Biochemist: Which surface of the target, a bacterial colanic acid biosynthesis acetyltransferase, does this nanobody cover?

The target sequence is: MFGAKLPWRCQIAGSVRVYFPWALCVGKHVAISHGVVLYNLGGISIGSRVVISQDVYFCGGTHDYTNPTFPLVQMPIVIGDDVWIGAGAFIGPGVTVGQGAVVGARAVVTKDVLPWKVVAGNPASIIKDRLIPHPQNDLS

The starting nanobody is: EVQLVESGGGLVQAGGSLRLSCVASGITSGLDSAAWYRQPPGNERDWVATIFGDYTVYADSVKGRFTVSRDNAKNTLYLQMNSLEPEDTATYYCWDKDRRIWGQGTLVTVSS

Here is the predicted structure of the unmutated complex.
């Protein structure tokens, strides 16, 4: 938490671990529950109005096992606006979660998530659309 | 062997425009999931924009000024940068997310 930019109206639990606070960007109105781990080797960008439930793990790096020296590879993570991430989910290296997506509890997300989709499972796959009729028009 | 080569960087005055290109060689299926990042002098690498499928996502700092696009016939990713500000000065990198390959970067310098 210390050293990260925390814009106005963010609620971040004290048990949240941020490995590289200078490499974390968080938008407005973000809630991050207890036990969340931000392993942000390549950086993590989190949009606005994002809810991250307890014990979610963000893994922003991996090793290239096809190279005999096993070099560490930075694979940054992007979380779009209006995203909800369920408890215990895993967000893998290099993943972009599109605006308004929902990640189900304990999902293992290893590929990009399209906007306004609900994903679940291990590996996570689309199970339905997020039902928010005319979301752009509701707050005019 | 897959390689990404960025080009189009240079010196430009504030308010100006540049178009960056990232050409992928050694591929046959194009760039489906790709991104632009930038590293300001002495700072960490910052996310700029991502394209995946038919969707694009932009960092707030560039939204409305930068546009990412691609031409899969040419295996090329583009970044159109308008209304440039001195804060946009950085080395710009393209990233092939599926193949986990970064380009070597192109320097953009925006003078006031």
């Amino acid at each position: 938490m210390f050293g990260a930019k925390l814009p106005w109206r963010c609620q971040i639990a004290g048990s949240v671990r941020v490995y590289f606070p200078w490499a974390l960007c968080v938008g407005k109105h973000v809630a991050i529950s207890h036990g969340v781990v931000l392993y942000n080797l390549g950086g993590i960008s989190i949009g606005s109005r994002v809810v991250i439930s307890q014990d979610v793990y963000f893994c922003g790096g991996t090793h290239d096992y096809t190279n005999p020296t096993f070099p560490l590879v930075q694979m940054p993570i992007v979380i779009g606006d209006d995203v909800w991430i369920g408890a215990g989910a895993f967000i893998g290296p290099g993943v972009t979660v599109g605006q308004g997506a929902v990640v189900g509890a304990r999902a293992v997300v290893t590929k990009d998530v399209l906007p306004w989709k609900v994903v679940a499972g291990n590996p996570a796959s689309i199970i339905k659309d997020r039902l928010i009729p005319h979301p752009q028009n509701d707050l005019s | 062997e897959v390689q990404l080569v960025e080009s189009g960087g240079g010196l430009v005055q504030a308010g100006g425009s540049l178009r960056l290109s990232c050409v992928a060689s050694g591929i046959t299926s194009g760039l489906d999931s790709a991104a632009w990042y930038r590293q300001p002098p002495g700072n960490e690498r910052d996310w700029v924009a991502t394209i995946f499928g038919d969707y694009t996502v932009y960092a707030d700092s560039v939204k409305g000024r930068f546009t990412v696009s691609r031409d899969n016939a040419k295996n090329t990713l583009y970044l159109q940068m308008n209304s440039l500000e001195p804060e946009d000065t950085a080395t710009y990198y393209c990233w092939d997310k599926d193949r986990r390959i970064w380009g070597q970067g192109t320097l953009v310098t925006v003078s006031s």

Structural biologist: Mostly loops, including Met75 and Pro76, Gly94 and Thr96, and Asp112 through Pro115. The binder meets them with both its CDR loops and its framework. Numbering is sequential along each chain, without an antibody scheme. All structures and outcomes here are computed, not measured, so real binding may differ.

Biochemist: What does R100I do to affinity?

Structural biologist: It leaves predicted affinity about the same, so the start remains the running best. In CDR3, Arg100 lies against the target's Met75. Isoleucine keeps that contact and adds the target's Val73, without evident benefit.

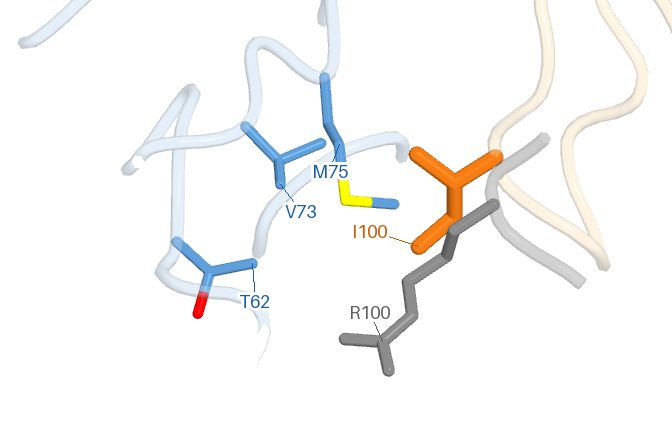
R100I beside target Val73 and Met75, with the old side chain gray, the new one orange and target residues blue. Only one of the repeated predictions is pictured each time, with dashes for its possible hydrogen bonds; some don't hold up in repeat predictions, and the text doesn't count them.

Biochemist: Can the mutant with W95N and R100W out-bind the running best?

Structural biologist: No, it is predicted to fall far short. CDR3's Trp95 normally rests against the target's Met75, Pro76 and Gly94, and this mutant cannot be placed reliably. Losing that ring may be responsible, but the two substitutions aren't separated.

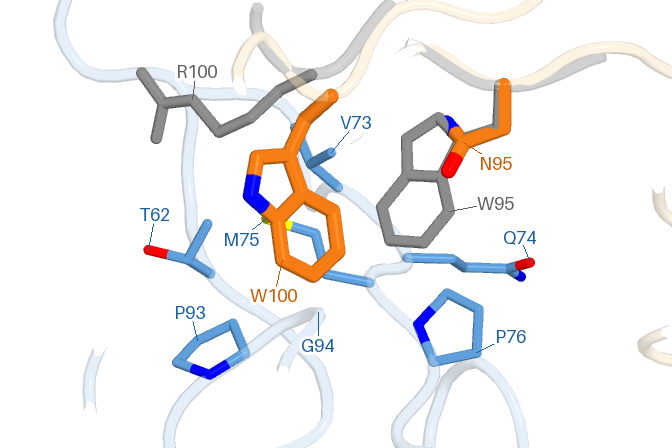
W95N and R100W laid onto the earlier pose, near target Met75, Pro76 and Gly94.

Biochemist: Is the binder worse after F52L and Y55D?

Structural biologist: No, it is predicted to bind better, and both carry forward. In CDR2, Leu52 keeps phenylalanine's contacts with the target's Thr96, Asp112, Leu114 and Pro115. Asp55 gives up tyrosine's contacts with the last two, and the binder's Ser33 loses its hydrogen bond to Asp112. These changes don't explain the gain.

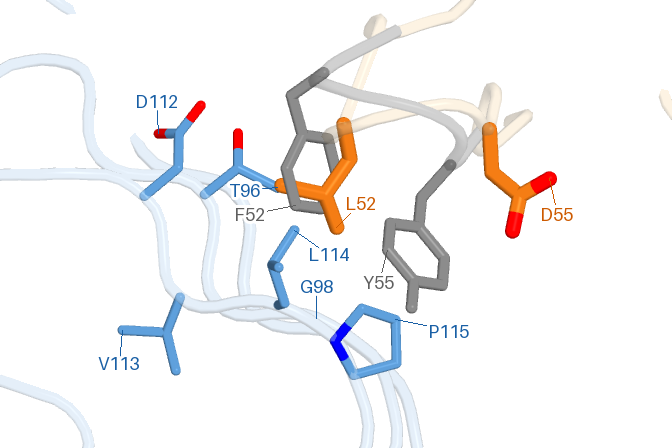
F52L and Y55D beside target Thr96, Asp112, Leu114 and Pro115.

Biochemist: What do G53D and W95E do to affinity?

Structural biologist: They sharply reduce predicted affinity, leaving no dependable binding geometry. CDR2's Gly53 only grazes the target's Leu114, while Trp95 covers a largely nonpolar patch. Carboxylates are costly to strip of water and may suit neither spot.

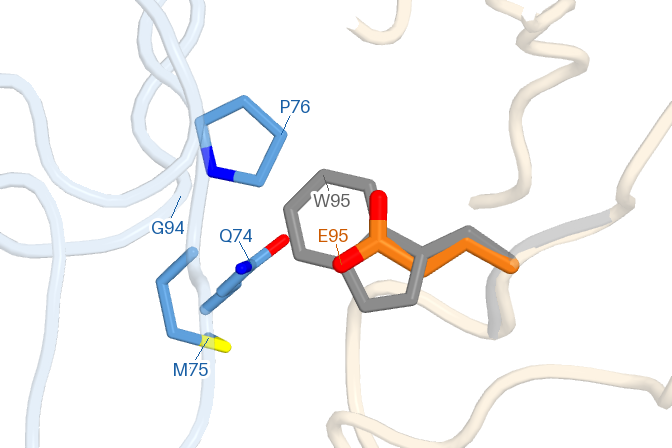
W95E laid onto the earlier pose, near target Met75, Pro76 and Gly94.

Biochemist: Can S33H beat the running best?

Structural biologist: No, its modelled binding is weaker. At this CDR1 position, histidine only brushes the target's Asp112, as serine does, while the binder's Leu52 loses the target's Pro115. The larger side chain may disturb CDR2.

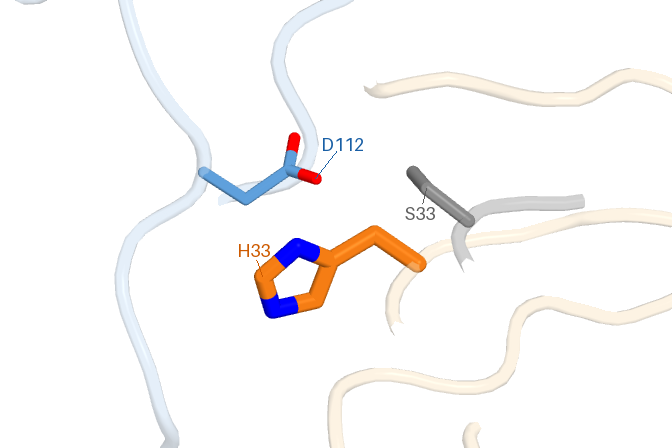
S33H beside target Asp112.

Biochemist: Is binding worse after W95Y?

Structural biologist: No, it is predicted to improve, and Tyr95 joins the running best. Of tryptophan's target contacts, tyrosine keeps only Met75, and the pose shifts. The binder's Ser33 regains its hydrogen bond to Asp112, and framework Tyr37 moves from the target's Pro76 to Val73, although binder Glu44 and Arg100 lose contacts. The smaller ring may let the whole nanobody settle more favorably.

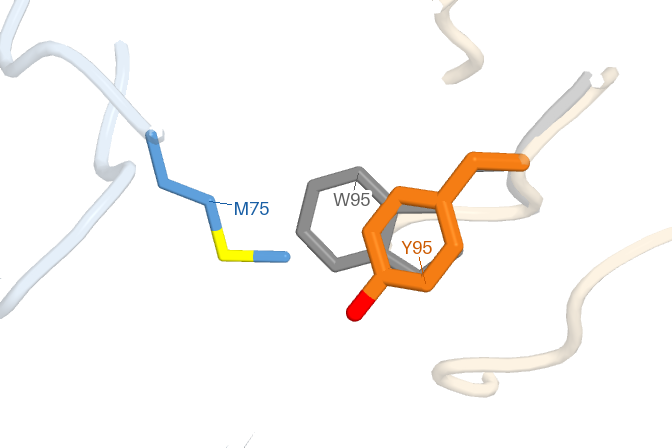
W95Y beside target Met75, with the old binder laid onto the new pose.

Biochemist: How does T50Y affect affinity?

Structural biologist: Predicted affinity drops steeply. CDR2's Thr50 sits just within reach of the target's Thr96 and Asp112, and with tyrosine no trustworthy pose emerges. There is probably too little room for a ring.

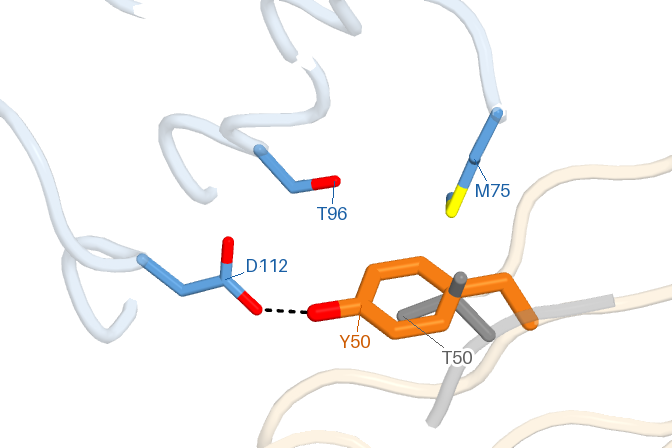
T50Y near target Met75, Thr96 and Asp112.

Biochemist: Can D55A with V57T out-bind the running best?

Structural biologist: No, it falls short in the prediction. In the running best's shifted pose, Asp55 hydrogen-bonds to the backbone of the target's Gln99 and touches Pro115; alanine holds neither. CDR2's Val57 lies against the target's Val78, which the more polar threonine hardly meets. Framework contacts with the target's Val73 and Gln74 also go, and either substitution could be responsible.

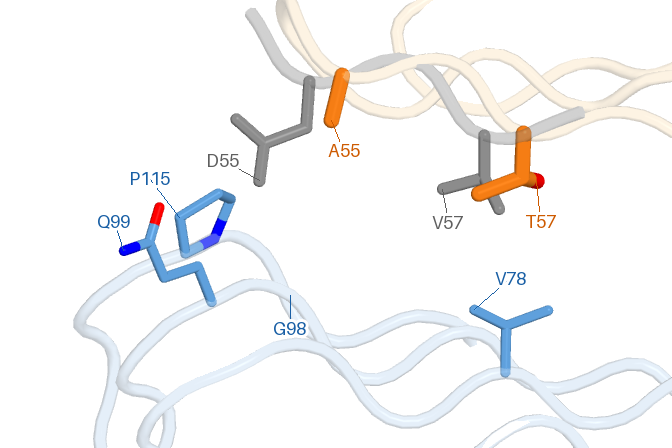
D55A and V57T near target Val78, Gln99 and Pro115.

Biochemist: Is the binder worse after L52M?

Structural biologist: Yes, its computed binding is far worse. Methionine keeps the target's Thr96 and Asp112 but exchanges Leu114 and Pro115 for Val113. Both leucine and the original phenylalanine reach that nonpolar pair, suggesting that covering it matters.

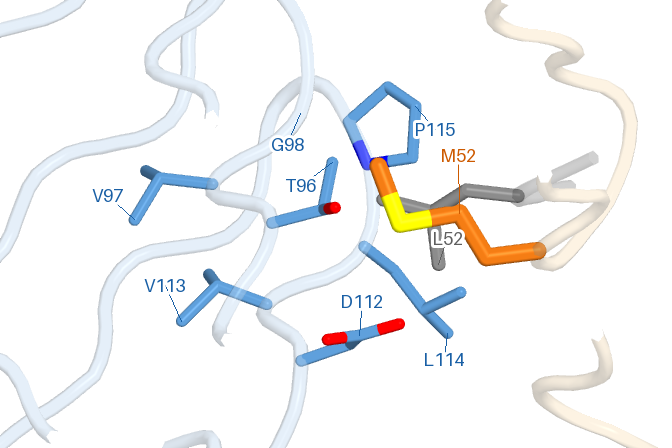
L52M beside target Thr96 and Asp112 through Pro115.

Biochemist: What does D55W do to affinity?

Structural biologist: It raises predicted affinity and is carried forward. Aspartate's backbone hydrogen bond goes, but tryptophan spreads across the target's Gly80, Thr96, Gly98, Gln99 and Pro115. Glycines leave the backbone exposed, which plausibly gives a broad, flat ring somewhere to lie.

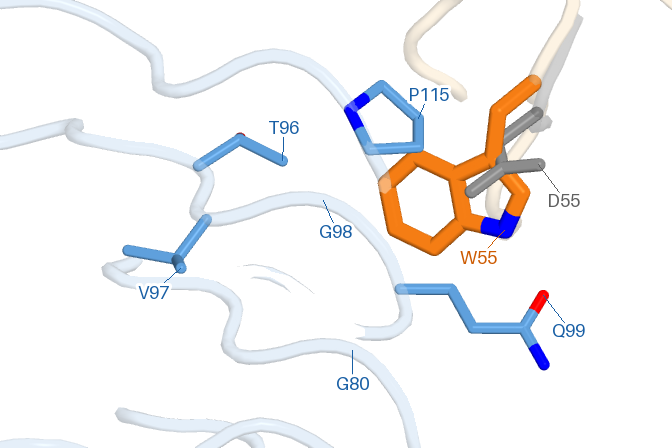
D55W beside target Gly80, Thr96, Gly98, Gln99 and Pro115.

Biochemist: Can S33Y with L52E bind more tightly than the running best?

Structural biologist: No, it is expected to bind much more weakly, and its placement is uncertain. The pair replaces a small hydrogen-bonding partner of the target's Asp112 with a bulky ring, and puts a negative charge where leucine meets that same aspartate. Crowding, repulsion or both could be at work.

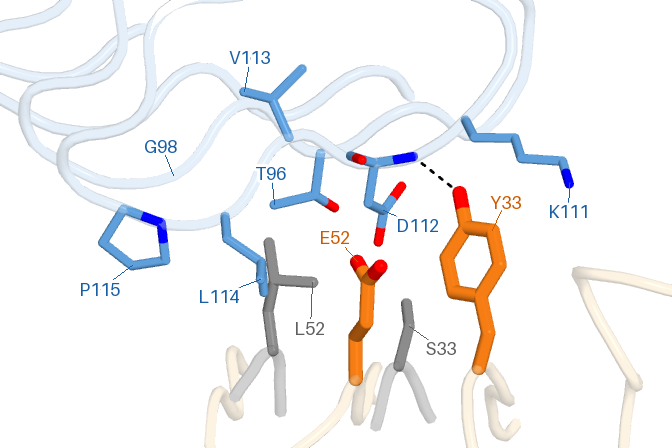
S33Y and L52E near target Asp112, Leu114 and Pro115.

Biochemist: Is binding worse after L52P and Y95W?

Structural biologist: Yes, far worse in the model. Pro52 touches the target's Thr96 instead of Asp112, Leu114 and Pro115, while Trp95 meets Pro76 instead of Met75. The pose shifts, and the framework loses contacts with the target's Val73 through Met75. Proline may distort CDR2, but the mutant also undoes a favorable substitution.

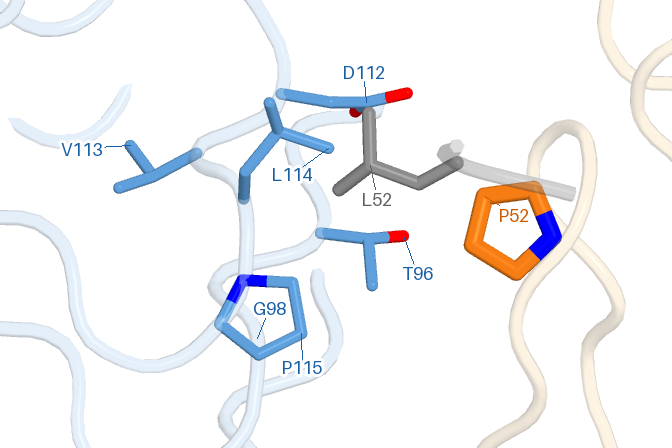
L52P near target Thr96, Asp112, Leu114 and Pro115.

Biochemist: What happens to affinity with W55F?

Structural biologist: It is predicted to fall. Phenylalanine still covers the target's Gly80, Thr96 and Gly98 but misses Gln99 and Pro115. A single ring seems too short to span the patch.

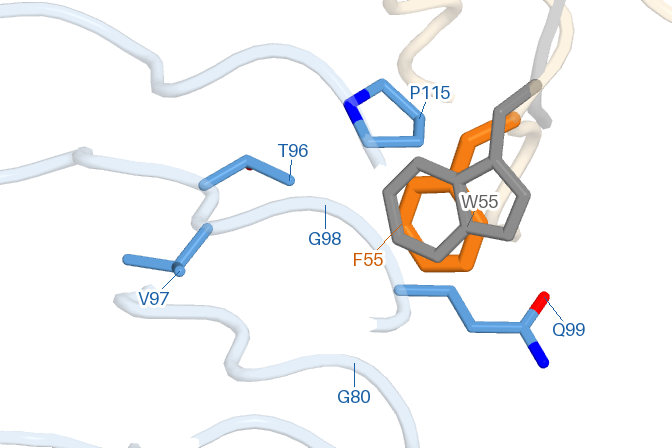
W55F beside target Gly80, Thr96, Gly98, Gln99 and Pro115.

Biochemist: Can G53M with V57L out-bind the running best?

Structural biologist: No, it is computed to fall far behind. Met53 makes fuller contact with the target's Leu114 than glycine does, and Leu57 keeps valine's contact with the target's Val78, but framework Trp47 loses Val78. Leucine may crowd Trp47, or the loop may need glycine's flexibility.

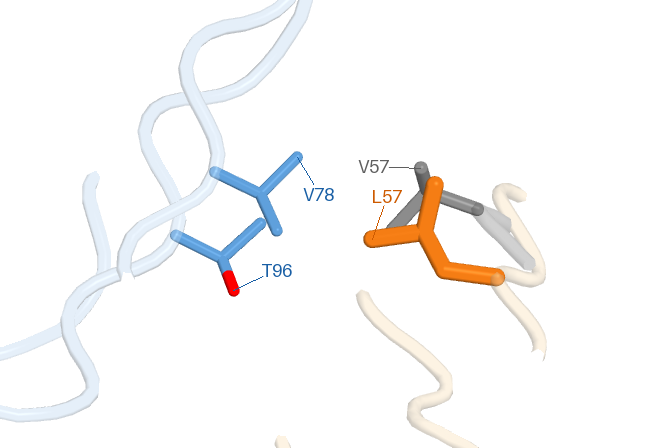
V57L beside target Val78 and Thr96.

Biochemist: Is the binder worse after L52H?

Structural biologist: Yes, predicted binding is much worse, with no convincing pose. A polar imidazole is probably a poor replacement for leucine against the target's Leu114 and Pro115.

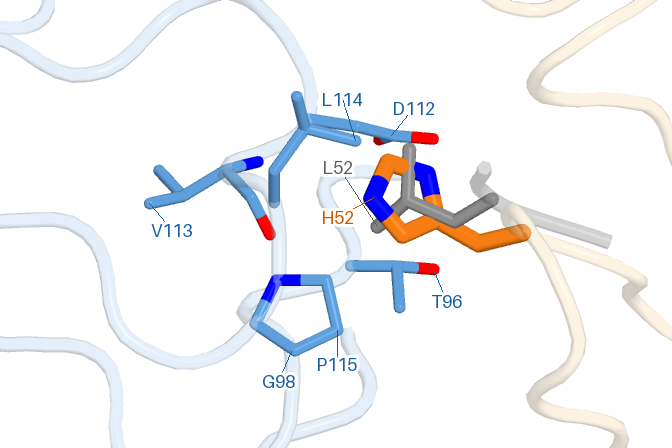
L52H near target Asp112, Leu114 and Pro115.

Biochemist: What does Y95T do to affinity?

Structural biologist: It reduces predicted affinity. Tyrosine leans against the target's Met75, whereas threonine makes no lasting target contact, presumably because it is too short.

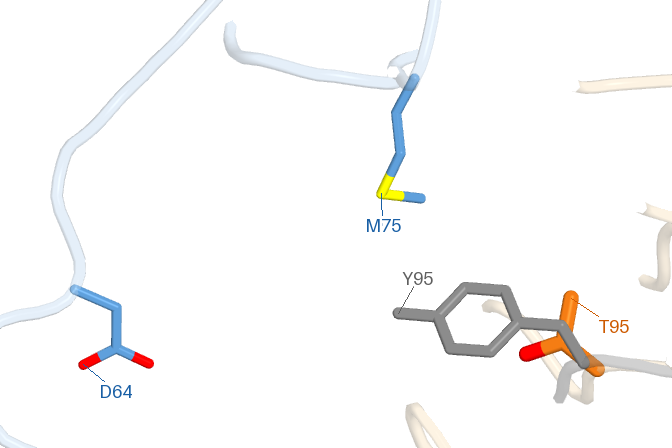
Y95T near target Asp64 and Met75.

Biochemist: Which design comes out best overall?

Structural biologist: The one carrying F52L, Y55W and W95Y relative to the start, with position 55 passing through aspartate. It is predicted to bind far better than the starting nanobody, and its interface is modelled with confidence.

Its sequence is: EVQLVESGGGLVQAGGSLRLSCVASGITSGLDSAAWYRQPPGNERDWVATILGDWTVYADSVKGRFTVSRDNAKNTLYLQMNSLEPEDTATYYCYDKDRRIWGQGTLVTVSS

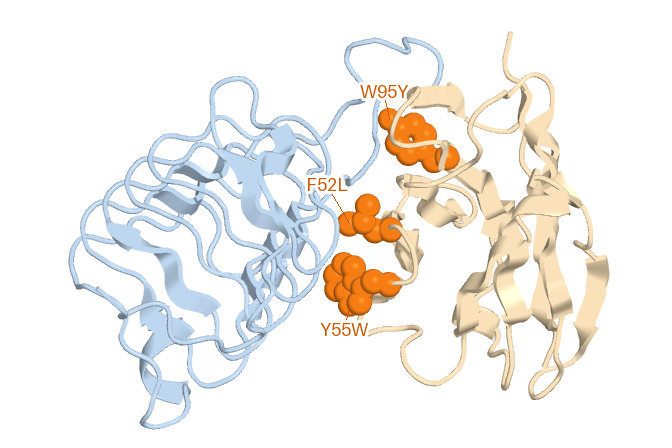
The final complex, with the target pale blue, the binder pale orange and side chains that differ from the start as orange spheres.

Biochemist: So what does this target want from a binder?

Structural biologist: The predictions favor leucine at 52 against the target's Leu114 and Pro115, tryptophan at 55 across the patch around Gly80 and Gly98, and tyrosine at 95 against Met75. Around these, binder Ser33 hydrogen-bonds to the target's Asp112, while Lys97 forms a salt bridge with it and hydrogen-bonds to Thr96 and the Gly94 backbone. Binder Val57 and framework Tyr37, Glu44, Arg45, Trp47 and Trp102 line the target's stretch from Val73 to Val78, though the case for Lys97 and the framework rests on contacts alone.

The predictions disfavor methionine or histidine at 52, bulky rings at 33 and 50, and trimming 55 to phenylalanine or 95 to threonine. Acidic residues at 52, 53 or 95, proline at 52, and larger side chains at 53 and 57 also look risky, but that evidence comes only from paired substitutions.